The surface this binder covers is a patch of strands and loops with helices at its edges, mixing exposed hydrophobic side chains with lysines and serines. It belongs to the target, a bacterial DNA mismatch repair protein MutS-like N-terminal domain-containing protein.

Target sequence: MNTREKIDRAADTSQLCLHKEGIFYKLYNQHAMLFTANIKELKINGKFIKAVNQQVYSCGFPSSIIEDIKKRLTAHGGVINESEKLLTAANIHWEKENDYSRWCEQQKQAAVTAGTECDQGRTSIEKRISAFQVMRKTPMEAMNFIIGLQEELHNTNE

The binder is a 126-residue nanobody that starts as: QVQLVESGGGPVEAGGSLRLSCAASGRTSSIAMMAWFRQAPGKEREFLSVLAWDYGSASIADSVKGRFTMSRDPAKITVYLQMNGLKPEDTAVYYCAADDKYPSYDGDLSKAFRDWGQGTQVTVSS

Numbering runs sequentially along each chain, without an antibody scheme. All structures and binding effects here are computed, not measured, and may be mistaken. Each trial makes substitutions in the reference, the best binder so far.

## Trial 1

Binder Ser30 in CDR1 has no steady contact, and Asp106 in CDR3 only grazes target Lys26, Asn45 and Lys47. Does p.Ser30Gly/p.Asp106Trp weaken or strengthen predicted binding?

Result: Neither; it is steady, and the reference stays. Trp106 lies against target Tyr28, Asn45, Lys47, Ile49, Val56 and Ser58 and hydrogen-bonds to Asn45. The pose shifts and binder Tyr105 stops packing against target Lys26, perhaps offsetting the added surface.

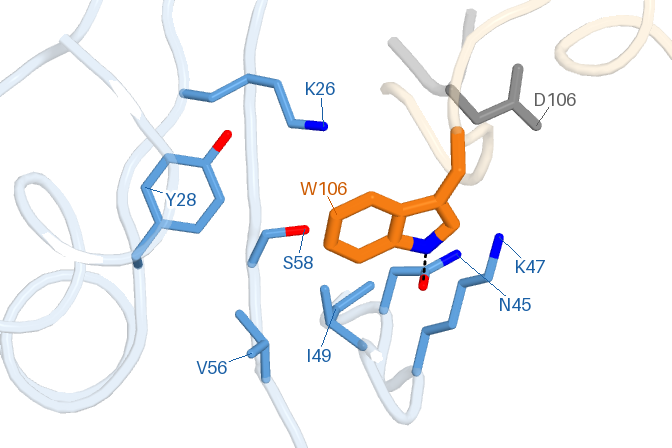
Position 106 in p.Asp106Trp, with the old side chain gray, the new one orange and target residues, including Tyr28, Asn45 and Ile49, blue. In every panel, a dashed line is a polar contact in that particular model; the description keeps to bonds found in a majority of the models.

## Trial 2

Binder Ser57 in CDR2 hydrogen-bonds to target Ser64, and Ser104 in CDR3 touches target Asn45. Would p.Ser57Gly/p.Ser104Ile be expected to hurt the binder's grip?

Result: Yes, predicted binding weakens, and the pair is dropped. No reliable pose emerges. A lost hydroxyl at 57 or crowding at 104 could be responsible.

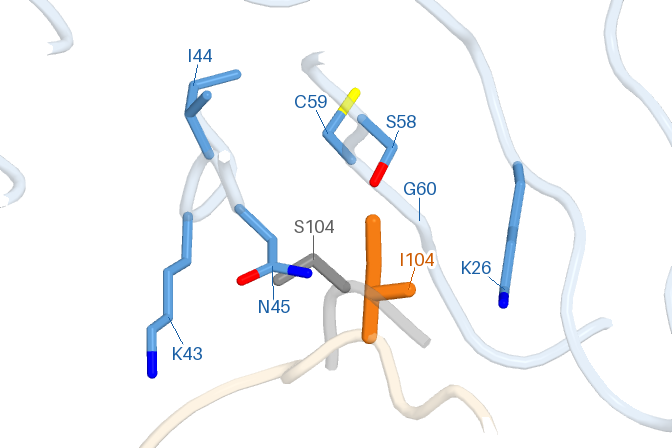
The p.Ser104Ile site with target Lys26, Lys43 and Asn45.

## Trial 3

In CDR3, Tyr102 rests on target Lys40, Leu42, Phe61, Pro62 and Ile65, and Pro103 on target Phe24. Does p.Tyr102Val/p.Pro103Asn show enhanced predicted affinity over the reference?

Result: No, comparable, so the reference stands. The smaller Val102 keeps target Lys40, Leu42 and Phe61, while Asn103 meets target Lys43. A shifted pose brings binder Met33 onto target Pro62, which may compensate for valine's shorter reach.

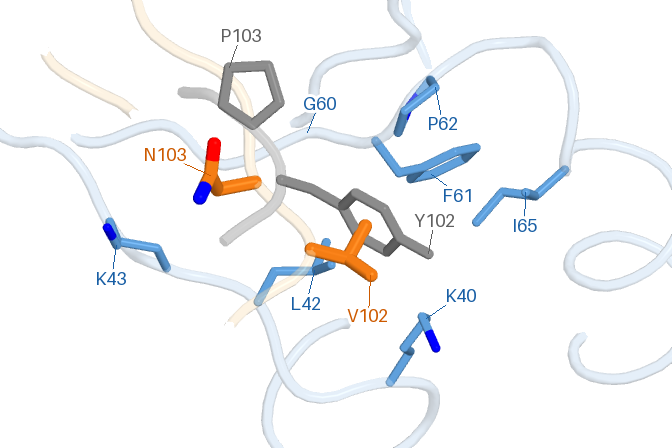
The p.Tyr102Val/p.Pro103Asn sites with target Leu42, Lys43 and Phe61.

## Trial 4

Binder Pro103 touches target Phe24, while Asp106 skims target Lys26, Asn45 and Lys47. Does p.Pro103Trp/p.Asp106Tyr leave modelled binding intact?

Result: Yes, essentially untouched; neither is kept. Trp103 leans on target Lys43 and forms a backbone hydrogen bond with target Gly60, and Tyr106 reaches target Ile49. The binder shifts, losing packing from Ser104 to target Asn45 and from Tyr105 to target Lys26, so gains and losses may cancel.

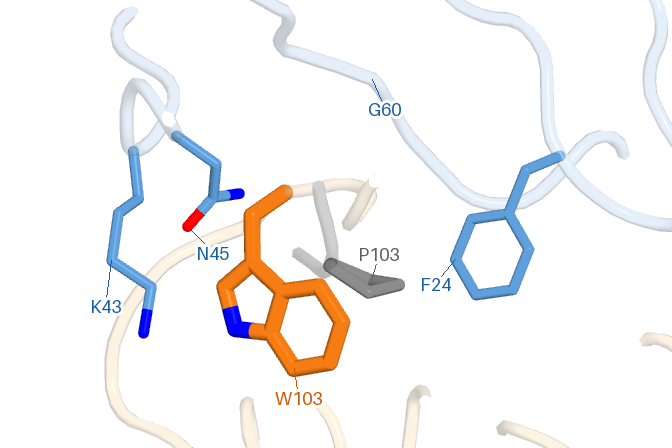
The p.Pro103Trp site with target Phe24, Lys43 and Gly60.

## Trial 5

Ser59 in CDR2 touches target Ile23 and hydrogen-bonds to the backbone of target Ser64. Binder Tyr105 meets target Lys26 through packing and a backbone hydrogen bond. Good or bad for predicted binding: p.Ser59Val/p.Tyr105Trp?

Result: Neither good nor bad, and the reference remains. In a shifted pose, Val59 touches both target residues without the hydrogen bond, and Trp105 keeps only its backbone bond. Neither original side chain appears essential.

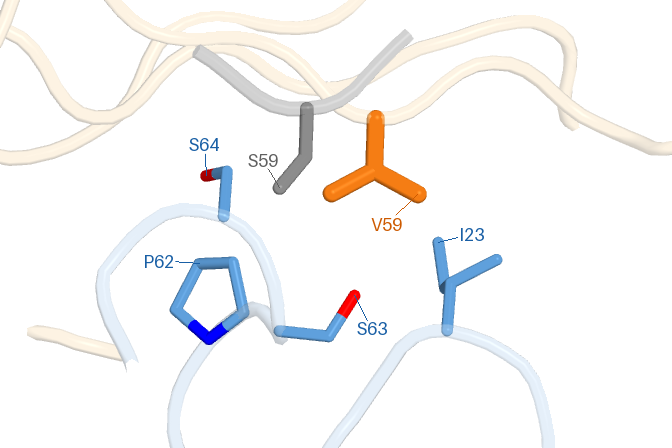
The p.Ser59Val site with target Ile23 and Ser64.

## Trial 6

Binder Tyr102 covers the target patch around Leu42 and Pro62, and Pro103 touches target Phe24. Does p.Tyr102Phe/p.Pro103Thr weaken or strengthen computed binding?

Result: It strengthens it, and this variant becomes the reference. Phe102 keeps the patch and adds a backbone-to-backbone hydrogen bond with target Lys43, which binder Thr103 also touches. The pose shifts, bringing binder Met33 onto target Pro62 and Ser104 onto target Phe24, though binder Asp106 nears the like-charged target Glu21. Threonine may let the loop settle better, but removing proline gives no gain in trials 3 and 4, and neither substitution is tested alone.

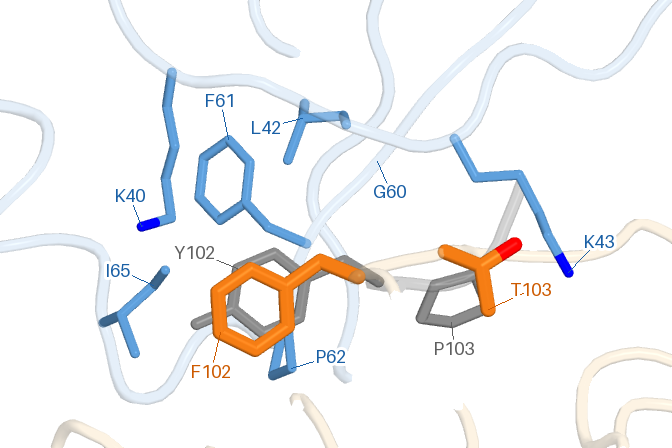
The p.Tyr102Phe/p.Pro103Thr sites with target Leu42, Lys43 and Pro62, the old binder overlaid on the new pose.

## Trial 7

Ala32 in CDR1 makes no lasting contact, while binder Phe102 covers target Lys40, Leu42, Phe61, Pro62 and Ile65. Is p.Ala32Ser/p.Phe102Tyr predicted to enhance affinity over the reference?

Result: No, it is comparable and is set aside. Ser32 stays unengaged, and Tyr102 retains target Lys40, Pro62 and the backbone bond to Lys43. The ring's hydroxyl seems to matter little.

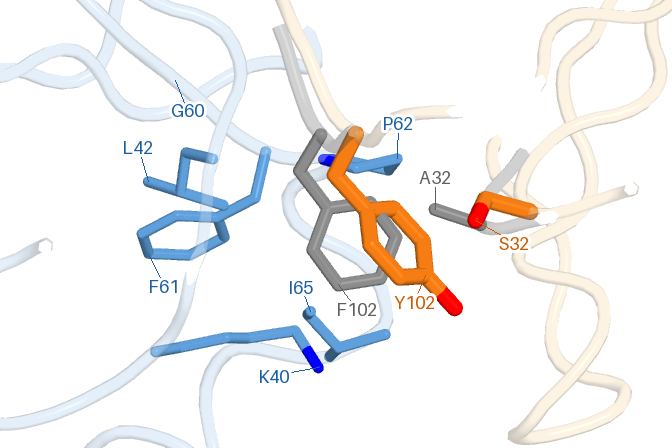
The p.Ala32Ser/p.Phe102Tyr sites with target Lys40, Leu42 and Pro62.

## Trial 8

In CDR3, Lys101 lies against target Lys43, which binder Ala112 just brushes. Does p.Lys101Leu/p.Ala112Pro leave predicted binding intact?

Result: Yes, and it improves it, so both enter the reference. Leu101 spans target Glu41, Leu42 and Lys43, while Pro112 remains marginal. As the pose shifts, binder Phe47, Val50 and Tyr105 replace Leu109 on target Phe24. Removing a positive charge beside a target lysine plausibly helps, and proline may stiffen the loop.

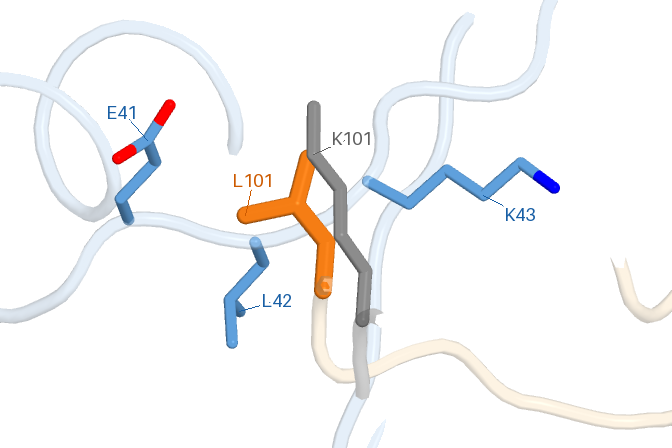
The p.Lys101Leu site with target Glu41, Leu42 and Lys43.

## Trial 9

Binder Ser59 contacts target Ile23 and Ser64, and Asp99 in CDR3 forms a salt bridge with target Lys43. Good or bad for modelled binding: p.Ser59Thr/p.Asp99Ser?

Result: Very bad, and the pair is discarded. Thr59 preserves serine's contacts, but Ser99 loses the bridge. Binder Phe47 and Val50 also leave target Phe24, and new polar contacts elsewhere do not appear to compensate. Losing aspartate is the likelier cause, though it is not isolated.

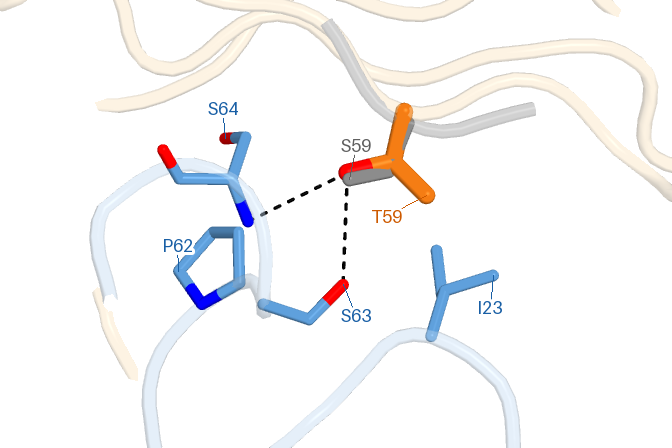
The p.Ser59Thr site with target Ile23 and Ser64.

## Trial 10

Val50 in CDR2 sits against target Phe24 and Pro62, and binder Asp99 pairs with target Lys43. Does p.Val50Tyr/p.Asp99Glu weaken or strengthen predicted binding?

Result: It weakens it greatly, and the reference stays. There is no trustworthy pose to inspect. Tyrosine may be too large for valine's space, or the longer glutamate may misplace its charge.

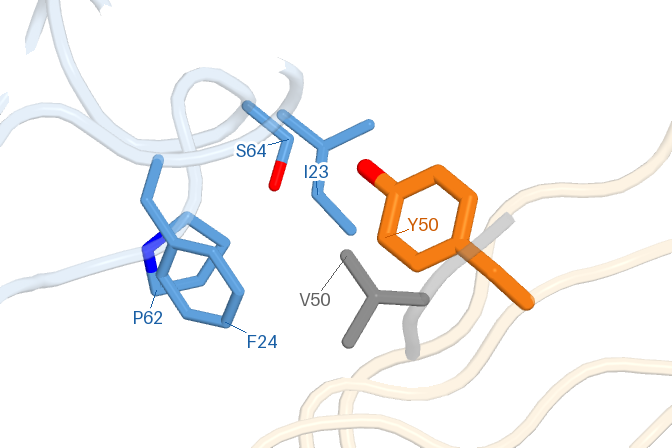
The p.Val50Tyr site with target Phe24 and Pro62.

## Trial 11

Binder Leu101 spans target Glu41, Leu42 and Lys43, and Phe113 in CDR3 hardly reaches that lysine. Would p.Leu101Ile/p.Phe113His hurt the binder's modelled grip?

Result: No, it is predicted to improve it, and both are carried forward. Ile101 keeps leucine's partners, and His113 settles against target Lys43. A branched side chain at 101 or a smaller, polar ring at 113 may fit better. The contacts explain this only partly, since binder Asp99 loses its salt bridge, Phe102 leaves target Phe61, and Thr103 loses a hydrogen bond to target Asn45.

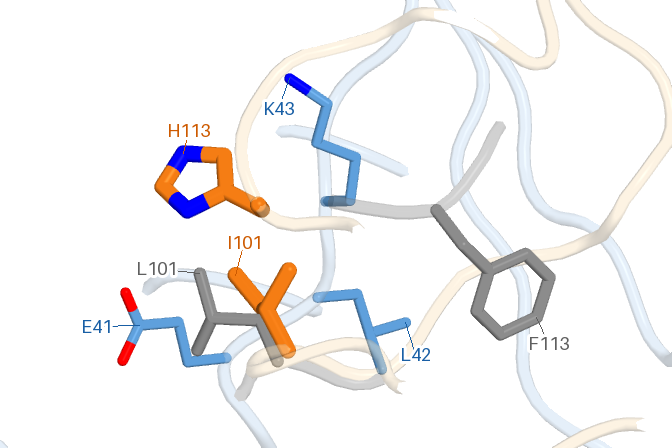
The p.Leu101Ile/p.Phe113His sites with target Glu41, Leu42 and Lys43, the old binder overlaid on the new pose.

## Trial 12

Arg27 in CDR1 forms a salt bridge with target Glu152, and binder Ser57 hydrogen-bonds to target Ser64. Does p.Arg27Gly/p.Ser57Asp show enhanced computed affinity over the reference?

Result: No, it is sharply diminished, and neither is kept. Gly27 scarcely reaches target Glu152. Asp57 hydrogen-bonds to target Ser64 and presses against target Ile23 and Pro62, but the pose shifts and framework Phe47 loses target Ile23 and Phe24. Either the missing bridge or a charge against nonpolar surface could be costly.

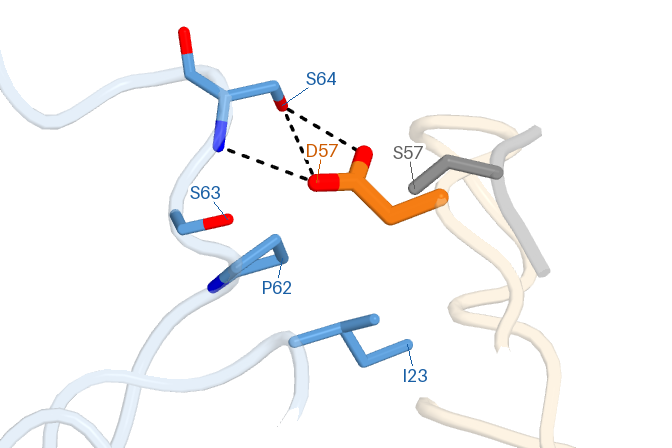
The p.Ser57Asp site with target Ile23, Pro62 and Ser64, the old binder overlaid on the new pose.

## Trial 13

Ser29 and Ser30 in CDR1 have no stable target partners. Does p.Ser29Thr/p.Ser30Arg leave predicted binding intact?

Result: Yes, essentially unchanged, and the reference holds. Thr29 finds no partner and Arg30 only skims target Arg128 and Glu152, probably too lightly to matter.

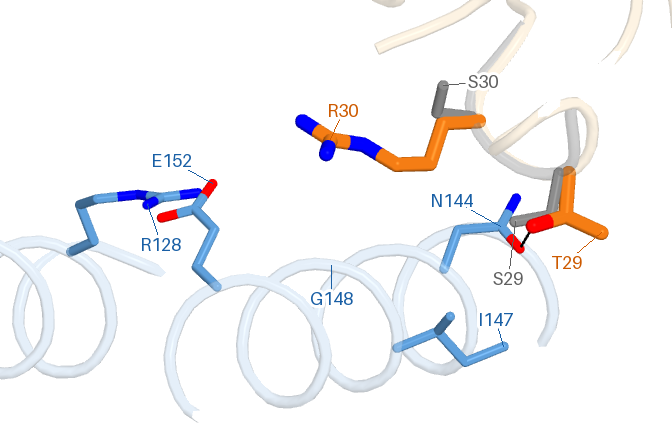
The p.Ser29Thr/p.Ser30Arg sites with target Arg128 and Glu152, the old binder overlaid on the new pose.

## Trial 14

In CDR2, Asp54 has no steady contact, while Tyr55 rests on target Ile65 and Asp68 and hydrogen-bonds to the latter. Good or bad for computed binding: p.Asp54Ala/p.Tyr55Trp?

Result: Bad by a wide margin, so the pair is dropped. The pose shifts, Ala54 remains unengaged, and Trp55 keeps only target Ile65. Losing tyrosine's bond to the target aspartate is a likely cause, although binder Asp54 might also help shape the loop.

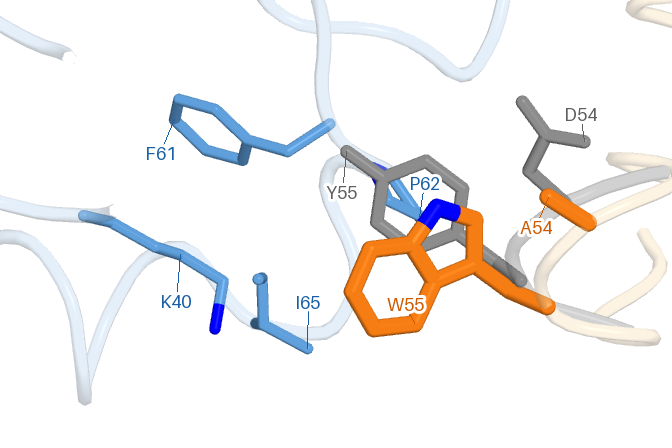
The p.Asp54Ala/p.Tyr55Trp sites with target Pro62 and Ile65, the old binder overlaid on the new pose.

## Trial 15

Ile31 in CDR1 lacks a lasting contact, and binder Phe102 covers target Lys40, Leu42, Pro62 and Ile65. Does p.Ile31Thr/p.Phe102Tyr weaken or strengthen predicted binding?

Result: Neither; it is steady, and the reference is retained. Thr31 gains no partner, and Tyr102 reproduces phenylalanine's contacts, again suggesting that either ring serves.

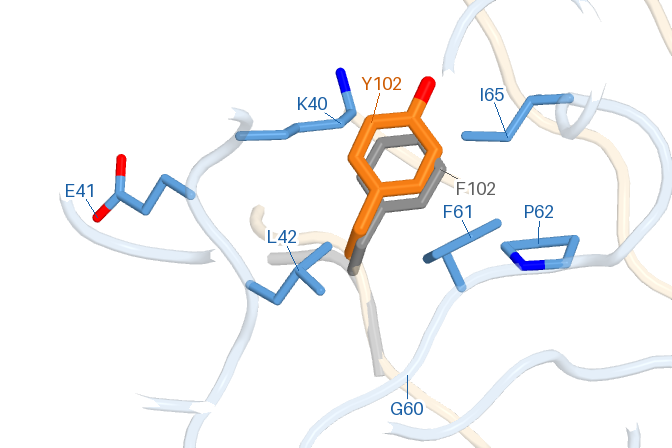
The p.Phe102Tyr site with target Lys40, Leu42, Pro62 and Ile65.

## Trial 16

Binder Ser29 and Ser30 still make no consistent contact. Would p.Ser29Arg/p.Ser30Gly be expected to hurt the binder's grip?

Result: No, binding is predicted to hold steady, and the reference stays. Neither new residue engages the target, which probably explains why such different side chains are tolerated.

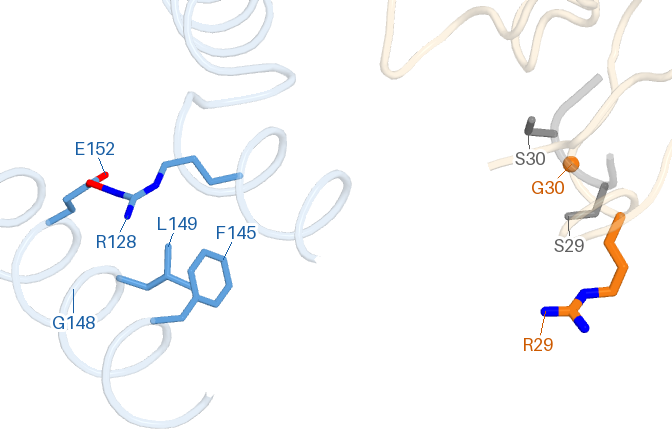
The p.Ser29Arg/p.Ser30Gly sites with target Arg128, Phe145 and Glu152.

## Trial 17

Met33 in CDR1 rests on target Pro62, part of the patch under binder Phe102. Does p.Met33Glu/p.Phe102Tyr show enhanced predicted affinity over the reference?

Result: No, it is greatly diminished, and the pair is discarded. In a shifted pose, Glu33 only grazes target Pro62, and Tyr102 loses target Pro62 and Ile65. Because tyrosine is tolerated in trials 7 and 15, the likely cause is glutamate bringing a charge to a hydrophobic contact.

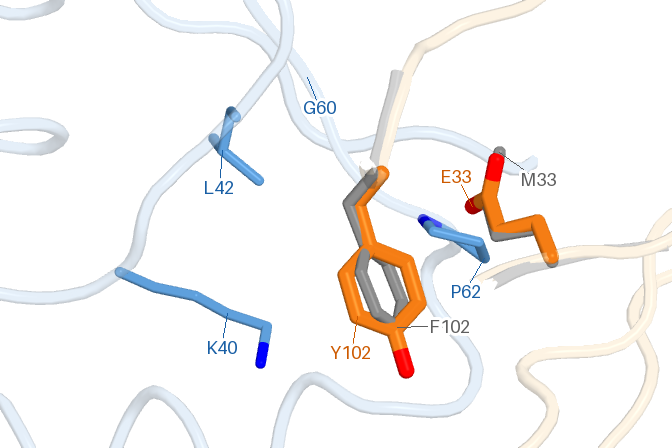
The p.Met33Glu/p.Phe102Tyr sites with target Lys40, Leu42 and Pro62, the old binder overlaid on the new pose.

## What the target wants

The best design is the reference from trial 11, p.Lys101Ile/p.Tyr102Phe/p.Pro103Thr/p.Ala112Pro/p.Phe113His. It is predicted to bind far better than the start, with a confidently modelled interface.

Its sequence: QVQLVESGGGPVEAGGSLRLSCAASGRTSSIAMMAWFRQAPGKEREFLSVLAWDYGSASIADSVKGRFTMSRDPAKITVYLQMNGLKPEDTAVYYCAADDIFTSYDGDLSKPHRDWGQGTQVTVSS

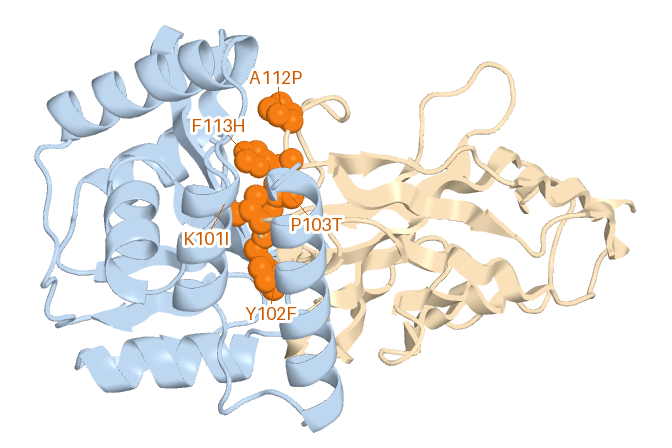
The whole final complex, with the target pale blue, the binder pale orange and side chains that differ from the start as orange spheres.

The predictions favor a CDR3 fitted closely to the target stretch from Lys40 to Lys43. On the binder, that means an aliphatic residue at 101, phenylalanine or tyrosine at 102, and Thr103, Pro112 and His113, though paired substitutions leave individual credit uncertain. They also favor hydrophobic binder residues, Met33, Phe47 and a compact Val50, over target Ile23, Phe24 and Pro62.

Around this core, they favor keeping binder Tyr55 for target Asp68, Ser57 for target Ser64 and Arg27 for target Glu152. Binder Asp99 also appears worth keeping, even though the best design lacks its salt bridge.

On the binder, the predictions argue against acidic residues at 33 or 57, larger side chains at 50 or 55, and lysine at 101. The changes tried at binder positions 29 to 32, and the large aromatics at 106, bring no predicted gain.